# An antibody Fv against a Legionella BON domain protein

The target is a BON domain-containing protein from Legionella. The site is a helical stretch and its neighboring loops, where basic side chains lie among an aspartate and several hydrophobic residues.

Target sequence: MKKLCIPLLSLSLLAGCQSMSGFNSYGQSFAVNGDEQISNAVRTSFSENEILADAPIQVSSDHGVVTLSGYVKKIRQADVAEQIASRVNGVKTVENRIIIRK

Starting Fv: VH: QVQLVESGPGLVQPSQSLSITCTVSGFPFTSYGYHWVRQSPGKGLEWLGVIGIDGATIYNAAFISRLSITKDNSKSQVFFKMNSLQPNDTAVYYCDREDQYVAVIDYWGQGTLVTVSA VL: DVLMTQSPLSLPVSLGDQASISCRSSQTLLDSNGDSLVEWYLQKPGQSPKLLIYKASHENYGVPDRFSGSGSGTDFTLKISRVEAEDLGVYYCFQSRHLPLTFGGGTKLEIK

In silico complex, binder last:
Amino acid sequence: MKKLCIPLLSLSLLAGCQSMSGFNSYGQSFAVNGDEQISNAVRTSFSENEILADAPIQVSSDHGVVTLSGYVKKIRQADVAEQIASRVNGVKTVENRIIIRK
Amino acid sequence: QVQLVESGPGLVQPSQSLSITCTVSGFPFTSYGYHWVRQSPGKGLEWLGVIGIDGATIYNAAFISRLSITKDNSKSQVFFKMNSLQPNDTAVYYCDREDQYVAVIDYWGQGTLVTVSA
Amino acid sequence: DVLMTQSPLSLPVSLGDQASISCRSSQTLLDSNGDSLVEWYLQKPGQSPKLLIYKASHENYGVPDRFSGSGSGTDFTLKISRVEAEDLGVYYCFQSRHLPLTFGGGTKLEIK
Repeated sequence: MKKLCIPLLSLSLLAGCQSMSGFNSYGQSFAVNGDEQISNAVRTSFSENEILADAPIQVSSDHGVVTLSGYVKKIRQADVAEQIASRVNGVKTVENRIIIRK
Repeated sequence: QVQLVESGPGLVQPSQSLSITCTVSGFPFTSYGYHWVRQSPGKGLEWLGVIGIDGATIYNAAFISRLSITKDNSKSQVFFKMNSLQPNDTAVYYCDREDQYVAVIDYWGQGTLVTVSA
Repeated sequence: DVLMTQSPLSLPVSLGDQASISCRSSQTLLDSNGDSLVEWYLQKPGQSPKLLIYKASHENYGVPDRFSGSGSGTDFTLKISRVEAEDLGVYYCFQSRHLPLTFGGGTKLEIK
């Protein structure tokens, strides 16, 4: 098996050799601004995603532990929300409590 | 509005090289990986390789000696080149998008038929 | 290479029937997270494949609720609870756990 830049085959195709947490030259630490800044960054990232922009996902953060809750129609929405949240600067872990309601 | 459109030569003579350009629109080109897959009656669907967001490539070992995948972020294009074509390389060639979040091929291009004369 | 074996090769149905398609892999497709890296695609006549299911059981956005996937490790099933005319075509399973990535041979869903 050929080794990719990232240790898991699927993840290496998406992220390459970059950090899995949020980053950019603008990336002042959201931990300095605490949980409200983290929650807002997550919500902003959701609003920019095509399948999440209208999804009723609730976001909270407690010392960098982000909890996602609410209802979505398809599991891909919950999966994408978890991945986006995990990449926001300052997020330590994501608790995905989103419920799939068809 | 996600679109991937392959543009290739249609007909190729044996031993010649194949070049296909995949032009994408309707999404941020630089946020995704791109796979190449071909489909033929005799072999079905075959995965050929992938170019990641960072430009790193992985090729199917059966094709690695004659296959090159590159891309141009400024043009939103992926390039496929395969050398030394033979008649059993006749297939529909697809350019496919891999989502960065769930790491899945989620959209396929329209495909382009490449026929290698016998 | 991981062999993906689909059955049946052809599945004739009447509209409204339940349909069940099997895919078996020659190696486990579990990753370190406990996810089985198997996708299901539908290729309708004259069209490119479209993603239905990933990670064996995770439904793609925009896919009708009548589609469901199940299985773990090496044995996977796609079910259609009530077949509609738009569901006709060839279904492929696909594994993304091991290089090279490999497809099943397809199952043609067709009207009796």

The helix presents Ile75, Arg76, Gln77, Asp79, Val80, Gln83, Ile84 and Arg87, while the loops add Asn49, Ile51, Lys73, Lys74 and Lys102. Binder residues are marked VH or VL, and unmarked residues belong to the target. Numbering runs sequentially along each chain and follows no antibody scheme. None of these binders has been made or assayed, so all structures and binding effects are computed predictions.

## The light chain face

The first trial is VL Y61S, in CDR-L2, where the tyrosine rests against Ile51, Lys74 and Gln77. Carrying this mutation, the binder is predicted to interact far more weakly than the starting design. No reliable binding mode emerges, probably because serine is too small to cover the patch.

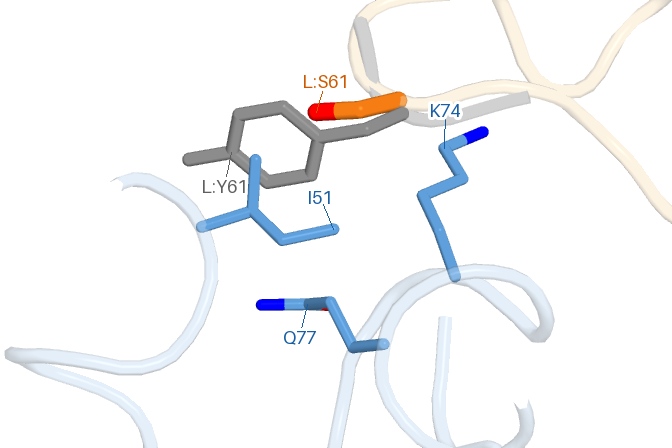
VL Y61S laid onto the earlier pose beside Ile51, Lys74 and Gln77, with the old side chain gray, the new one orange and target residues blue. These views use one predicted model apiece and draw its polar contacts as dashes; the text follows the consensus of the predictions, so the two can differ.

VL Y54V changes a framework tyrosine that lies against Arg76 and Asp79 and hydrogen-bonds to the latter. The predicted result is much worse than the start. The complex cannot be placed with confidence, suggesting that short, branched valine cannot replace the broad surface of a ring.

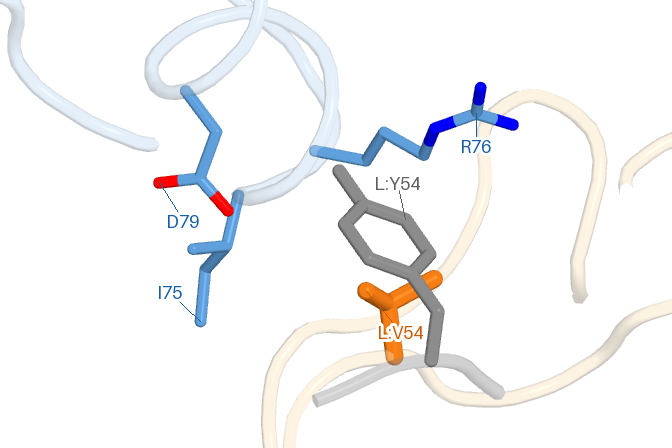
VL Y54V near Ile75, Arg76 and Asp79.

VL S96G removes a CDR-L3 side chain that only grazes Ser10. In the model, it appears neutral and is not kept. The binder repositions and glycine brushes the same residue, so this peripheral contact probably contributes little.

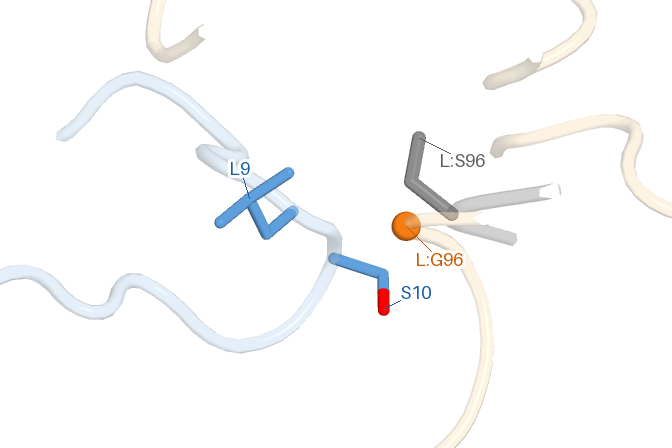
VL S96G near Leu9 and Ser10.

VL Y61N returns to the tyrosine covering Ile51, Lys74 and Gln77. Next to the starting design, this variant is expected to bind far worse. It finds no dependable placement. Like serine, asparagine is short and polar, and presumably a poor partner for Ile51 and the aliphatic stem of Lys74.

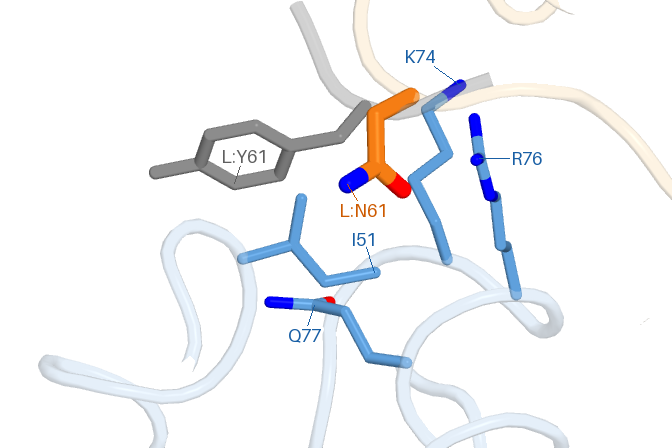
VL Y61N near Ile51, Lys74, Arg76 and Gln77.

VL Y61M offers the same patch a flexible, nonpolar chain. The mutation boosts predicted affinity, giving the best design so far. Methionine keeps the tyrosine's partners and also reaches Arg76, perhaps by bending to fit the surface. As the binder resettles, VH Arg97 gains a salt bridge to Glu50, while VL Glu59 loses its bridge to Lys74 and its backbone hydrogen bond with Arg76.

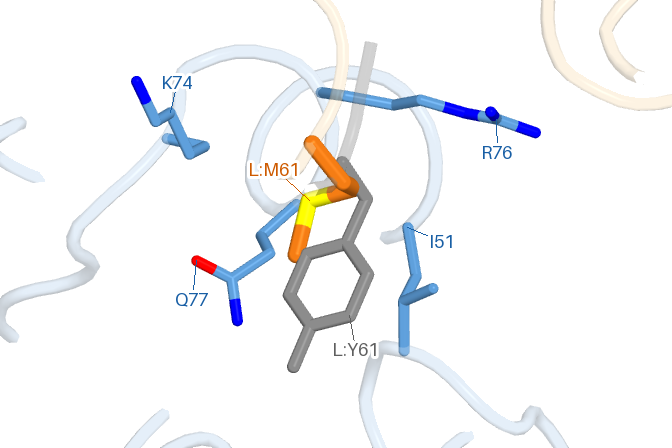
VL Y61M among Ile51, Lys74, Arg76 and Gln77.

## The heavy chain loops and CDR-L2

The next trial pairs VH A56M with VH R97N. The CDR-H2 alanine touches Leu4, and the CDR-H3 arginine bridges to Glu50 while sitting near the like-charged Arg76. The modelled complex is likely much looser than with the best design so far. Neither new residue holds a lasting contact, and in the altered arrangement VH Asp106 no longer rests against Arg76. Either mutation could be responsible.

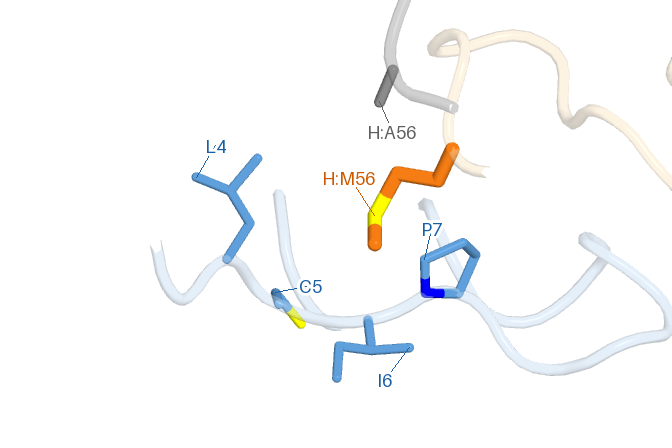
VH A56M near Leu4, Cys5, Ile6 and Pro7.

VH G26R and VL H58L come together. The CDR-H1 glycine has no regular target partner, whereas the CDR-L2 histidine leans on Ile75 and hydrogen-bonds to Asp79. With both mutations, the predicted interaction is far weaker, and no credible complex forms. Leucine cannot supply that hydrogen bond, but replacing glycine could also distort CDR-H1.

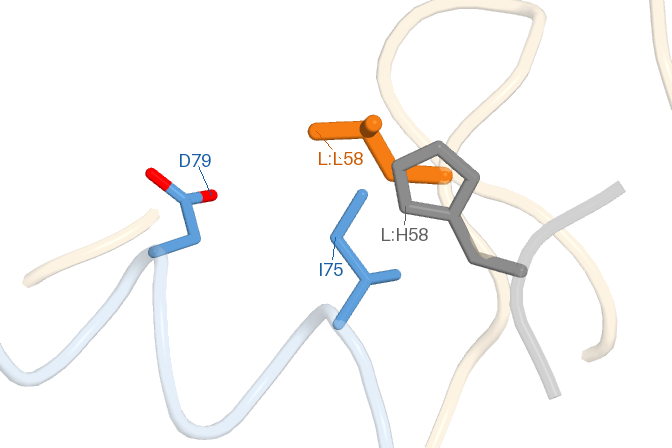
VL H58L beside Ile75 and Asp79.

VL M61W replaces the methionine touching Ile51, Lys74, Arg76 and Gln77. The prediction is worse than for the best design so far. Tryptophan keeps most of the patch but misses Arg76, although VL Glu59 recovers its links to Lys74 and Arg76. A pliable nonpolar chain seems to suit this spot better than a rigid ring.

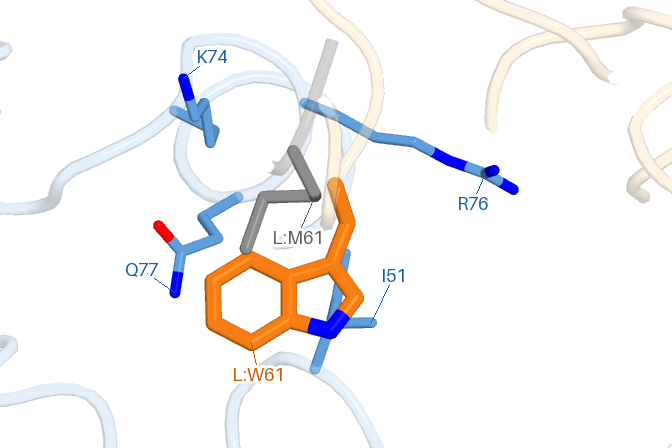
VL M61W among Ile51, Lys74, Arg76 and Gln77.

VL N60D puts a charge on a CDR-L2 residue that hydrogen-bonds to Arg76. Its computed effect appears neutral, and asparagine stays. Aspartate forms a salt bridge with Arg76, but the binder moves and VH Arg97 parts from Glu50. The changes may offset each other, or Arg76 may gain little from another acid when VH Asp99 and VH Asp106 already engage it.

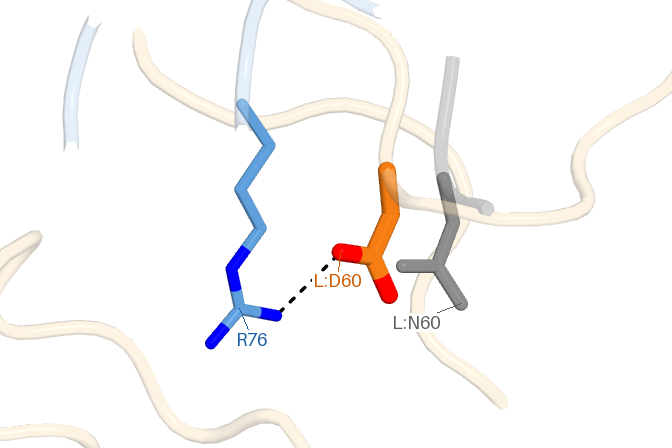
VL N60D beside Arg76.

## CDR-H3 and the surrounding loops

VH Y101M alters the CDR-H3 tyrosine lying across Val80, Gln83, Ile84 and Arg87. Compared with the best design so far, the variant is predicted to bind much worse. Methionine touches the same residues, yet the binder shifts and VH Gln100 loses its hydrogen bonds to Arg87. The rigid ring may brace the loop against the helix in a way that a flexible chain cannot.

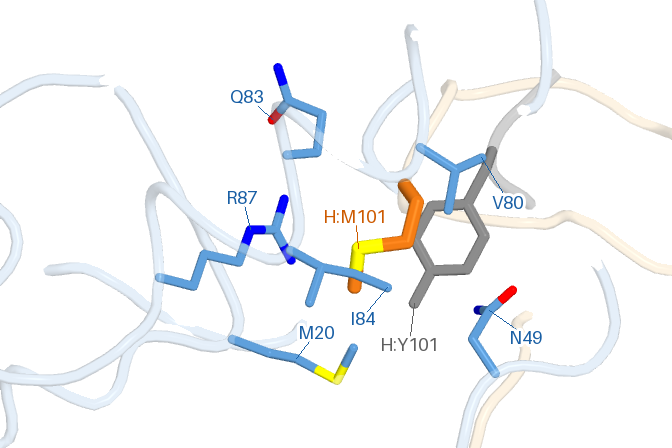
VH Y101M beside Val80, Gln83, Ile84 and Arg87.

VH G52Y changes a CDR-H2 glycine with no stable target contact, and is paired with VH D106F, at a CDR-H3 aspartate that lies against Arg76 and forms a salt bridge with it. The pair severely compromises predicted affinity. Neither ring engages the target, VH Arg97 moves away from Glu50 and Arg76, and VH Gln100 loses a hydrogen bond to Arg87. Removing the acid is a plausible cause, though bulk at the glycine may contribute.

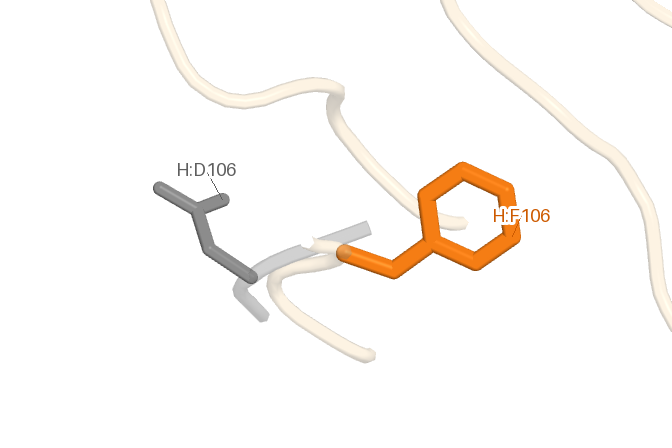
VH D106F, with the old binder laid onto the new pose and no target residue close enough to draw.

VH R97H replaces the arginine that bridges to Glu50 near Arg76, and VL S96Y replaces a serine now without a persistent contact. The computed complex is likely far looser. Neither newcomer settles on the target. VH Val50 reaches Leu8 and VH Val102 reaches Arg76, but VH Asp106 stops resting against Arg76 and VH Gln100 drops a hydrogen bond to Arg87. Both trials that replace VH Arg97 disturb VH Asp106, hinting that the arginine organizes the loop, although neither isolates it.

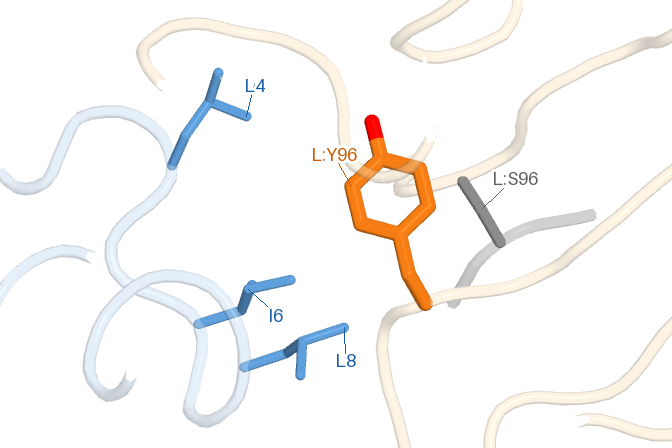
VL S96Y near Leu4, Ile6 and Leu8.

## The light chain around Lys74 and Arg76

VL E59D shortens a CDR-L2 glutamate that at this stage only skims Ile75 and Arg76. Carrying it, the binder forms a stronger predicted interaction and becomes the best design so far. Aspartate nestles against Lys74, forms salt bridges with Lys74 and Lys102, and hydrogen-bonds to the Ile75 backbone, while its own backbone bonds with that of Arg76. The charge is unchanged, so the shorter reach probably places it better. VH Arg97 loses Glu50 as the binder adjusts, suggesting that this bridge is dispensable.

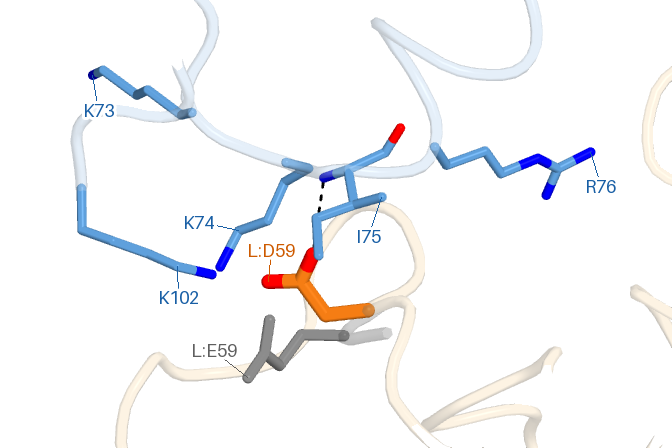
VL E59D among Lys73, Lys74, Ile75, Arg76 and Lys102.

VH I58K, at a CDR-H2 position now clear of the target, accompanies VL Y54F, at the tyrosine that covers Arg76 and hydrogen-bonds to Asp79. The prediction improves on the best design so far, and both mutations are carried forward. Phenylalanine still lies against Arg76 and Asp79 without the hydrogen bond, the lysine finds no regular partner, and VH Val102 meets Asp79 as the binder shifts. The gain cannot be assigned to either mutation, but alongside the valine result it suggests that the ring matters more than its hydroxyl.

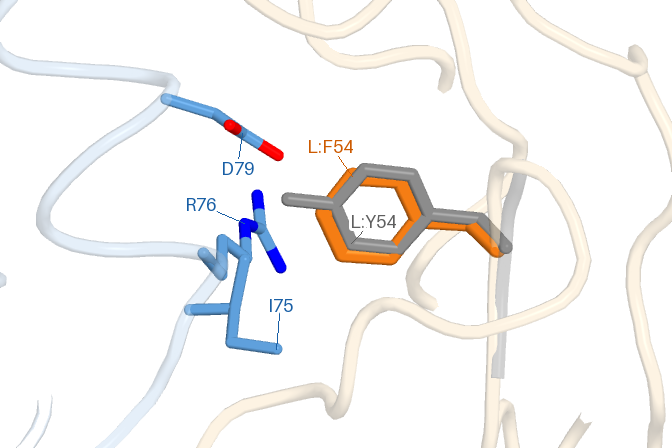
VL Y54F beside Ile75, Arg76 and Asp79.

VL N60T changes the asparagine that hydrogen-bonds to Arg76. It appears to compromise modelled binding and is set aside. Threonine keeps a hydrogen bond and adds close contact with Arg76, but the binder moves and VH Gln100 loses a hydrogen bond to Arg87. Branching may fit less well here than the shape that asparagine and aspartate share.

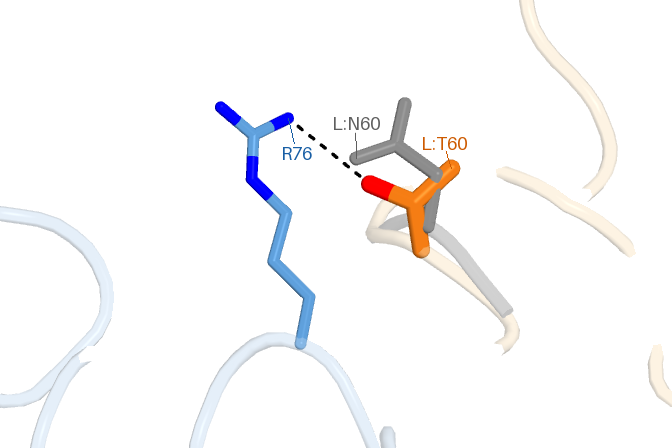
VL N60T beside Arg76.

## CDR-H3 against the helix

VH D106V removes the acid that nestles against Arg76 and pairs with its charge. Next to the best design so far, this variant is expected to bind far worse. No trustworthy binding mode remains. Because the mutation stands alone, it points to the aspartate itself as important, most likely for its salt bridge.

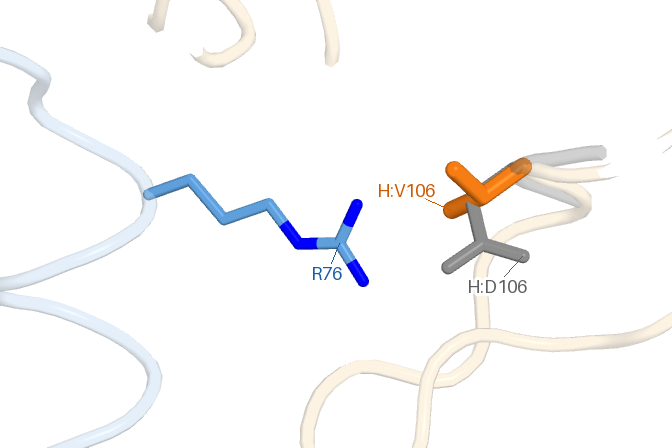
VH D106V laid onto the earlier pose beside Arg76.

VH D99K reverses another charge paired with Arg76, while VH Y101Q replaces the ring on Val80, Gln83, Ile84 and Arg87. Together they sharply reduce predicted affinity, leaving the binder without a convincing position. Lysine would be expected to repel Arg76 and glutamine to cover the hydrophobic patch poorly, but their shares cannot be separated.

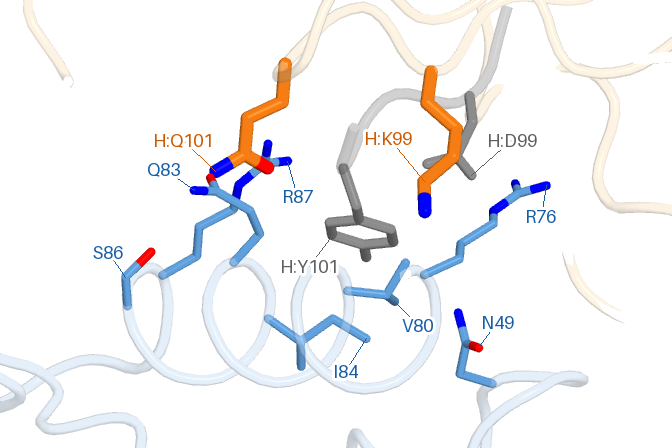
VH Y101Q and VH D99K laid onto the earlier pose near Arg76, Val80, Gln83, Ile84 and Arg87.

VH Y101D and VH D106P change that same ring and the aspartate bridging to Arg76. The modelled complex is likely much looser than with the best design so far, and its arrangement is uncertain. Placing a charge against Val80 and Ile84 is probably costly, and proline both removes an acid and constrains the backbone. Either could suffice.

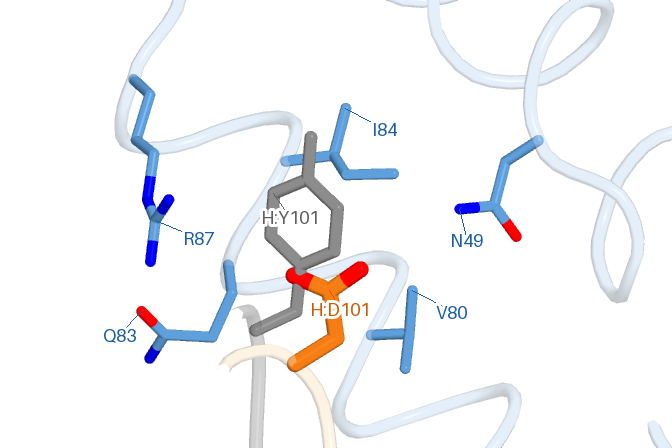
VH Y101D laid onto the earlier pose near Val80, Gln83, Ile84 and Arg87.

## The interface as a whole

The best design overall carries VH I58K with VL Y54F, E59D and Y61M. It is predicted to bind far better than the start, through a confidently modelled interface.

Final Fv: VH: QVQLVESGPGLVQPSQSLSITCTVSGFPFTSYGYHWVRQSPGKGLEWLGVIGIDGATKYNAAFISRLSITKDNSKSQVFFKMNSLQPNDTAVYYCDREDQYVAVIDYWGQGTLVTVSA VL: DVLMTQSPLSLPVSLGDQASISCRSSQTLLDSNGDSLVEWYLQKPGQSPKLLIFKASHDNMGVPDRFSGSGSGTDFTLKISRVEAEDLGVYYCFQSRHLPLTFGGGTKLEIK

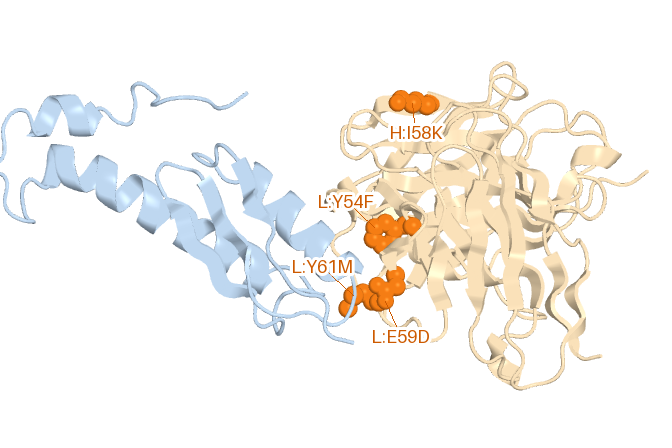
The final complex, with the target pale blue, the binder pale orange and side chains that differ from the start as orange spheres.

The predictions favor a binder that surrounds Arg76, with aspartates at VH 99 and VH 106, an aromatic ring at VL 54, and asparagine or aspartate at VL 60. VH Asp106 has the firmest support of the acids there, since VH Asp99 changes only as part of a pair. Lys74 and Lys102 favor a short acid at VL 59, joined by VL Asp65.

The nonpolar patches prefer different partners. Flexible methionine at VL 61 suits the surface around Ile51, whereas Val80 and Ile84 favor tyrosine at VH 101, with VH Gln100 bonding to Arg87 beside it. VL His58 and VH Arg97 are prudent to keep, though neither is changed alone.

The predictions disfavor small polar residues or tryptophan at VL 61, valine at VL 54, threonine at VL 60, and any of the tried replacements for VH Tyr101 or VH Asp106. They also warn against judging a side chain only by its own contacts, since it can keep them all while its neighbors lose theirs.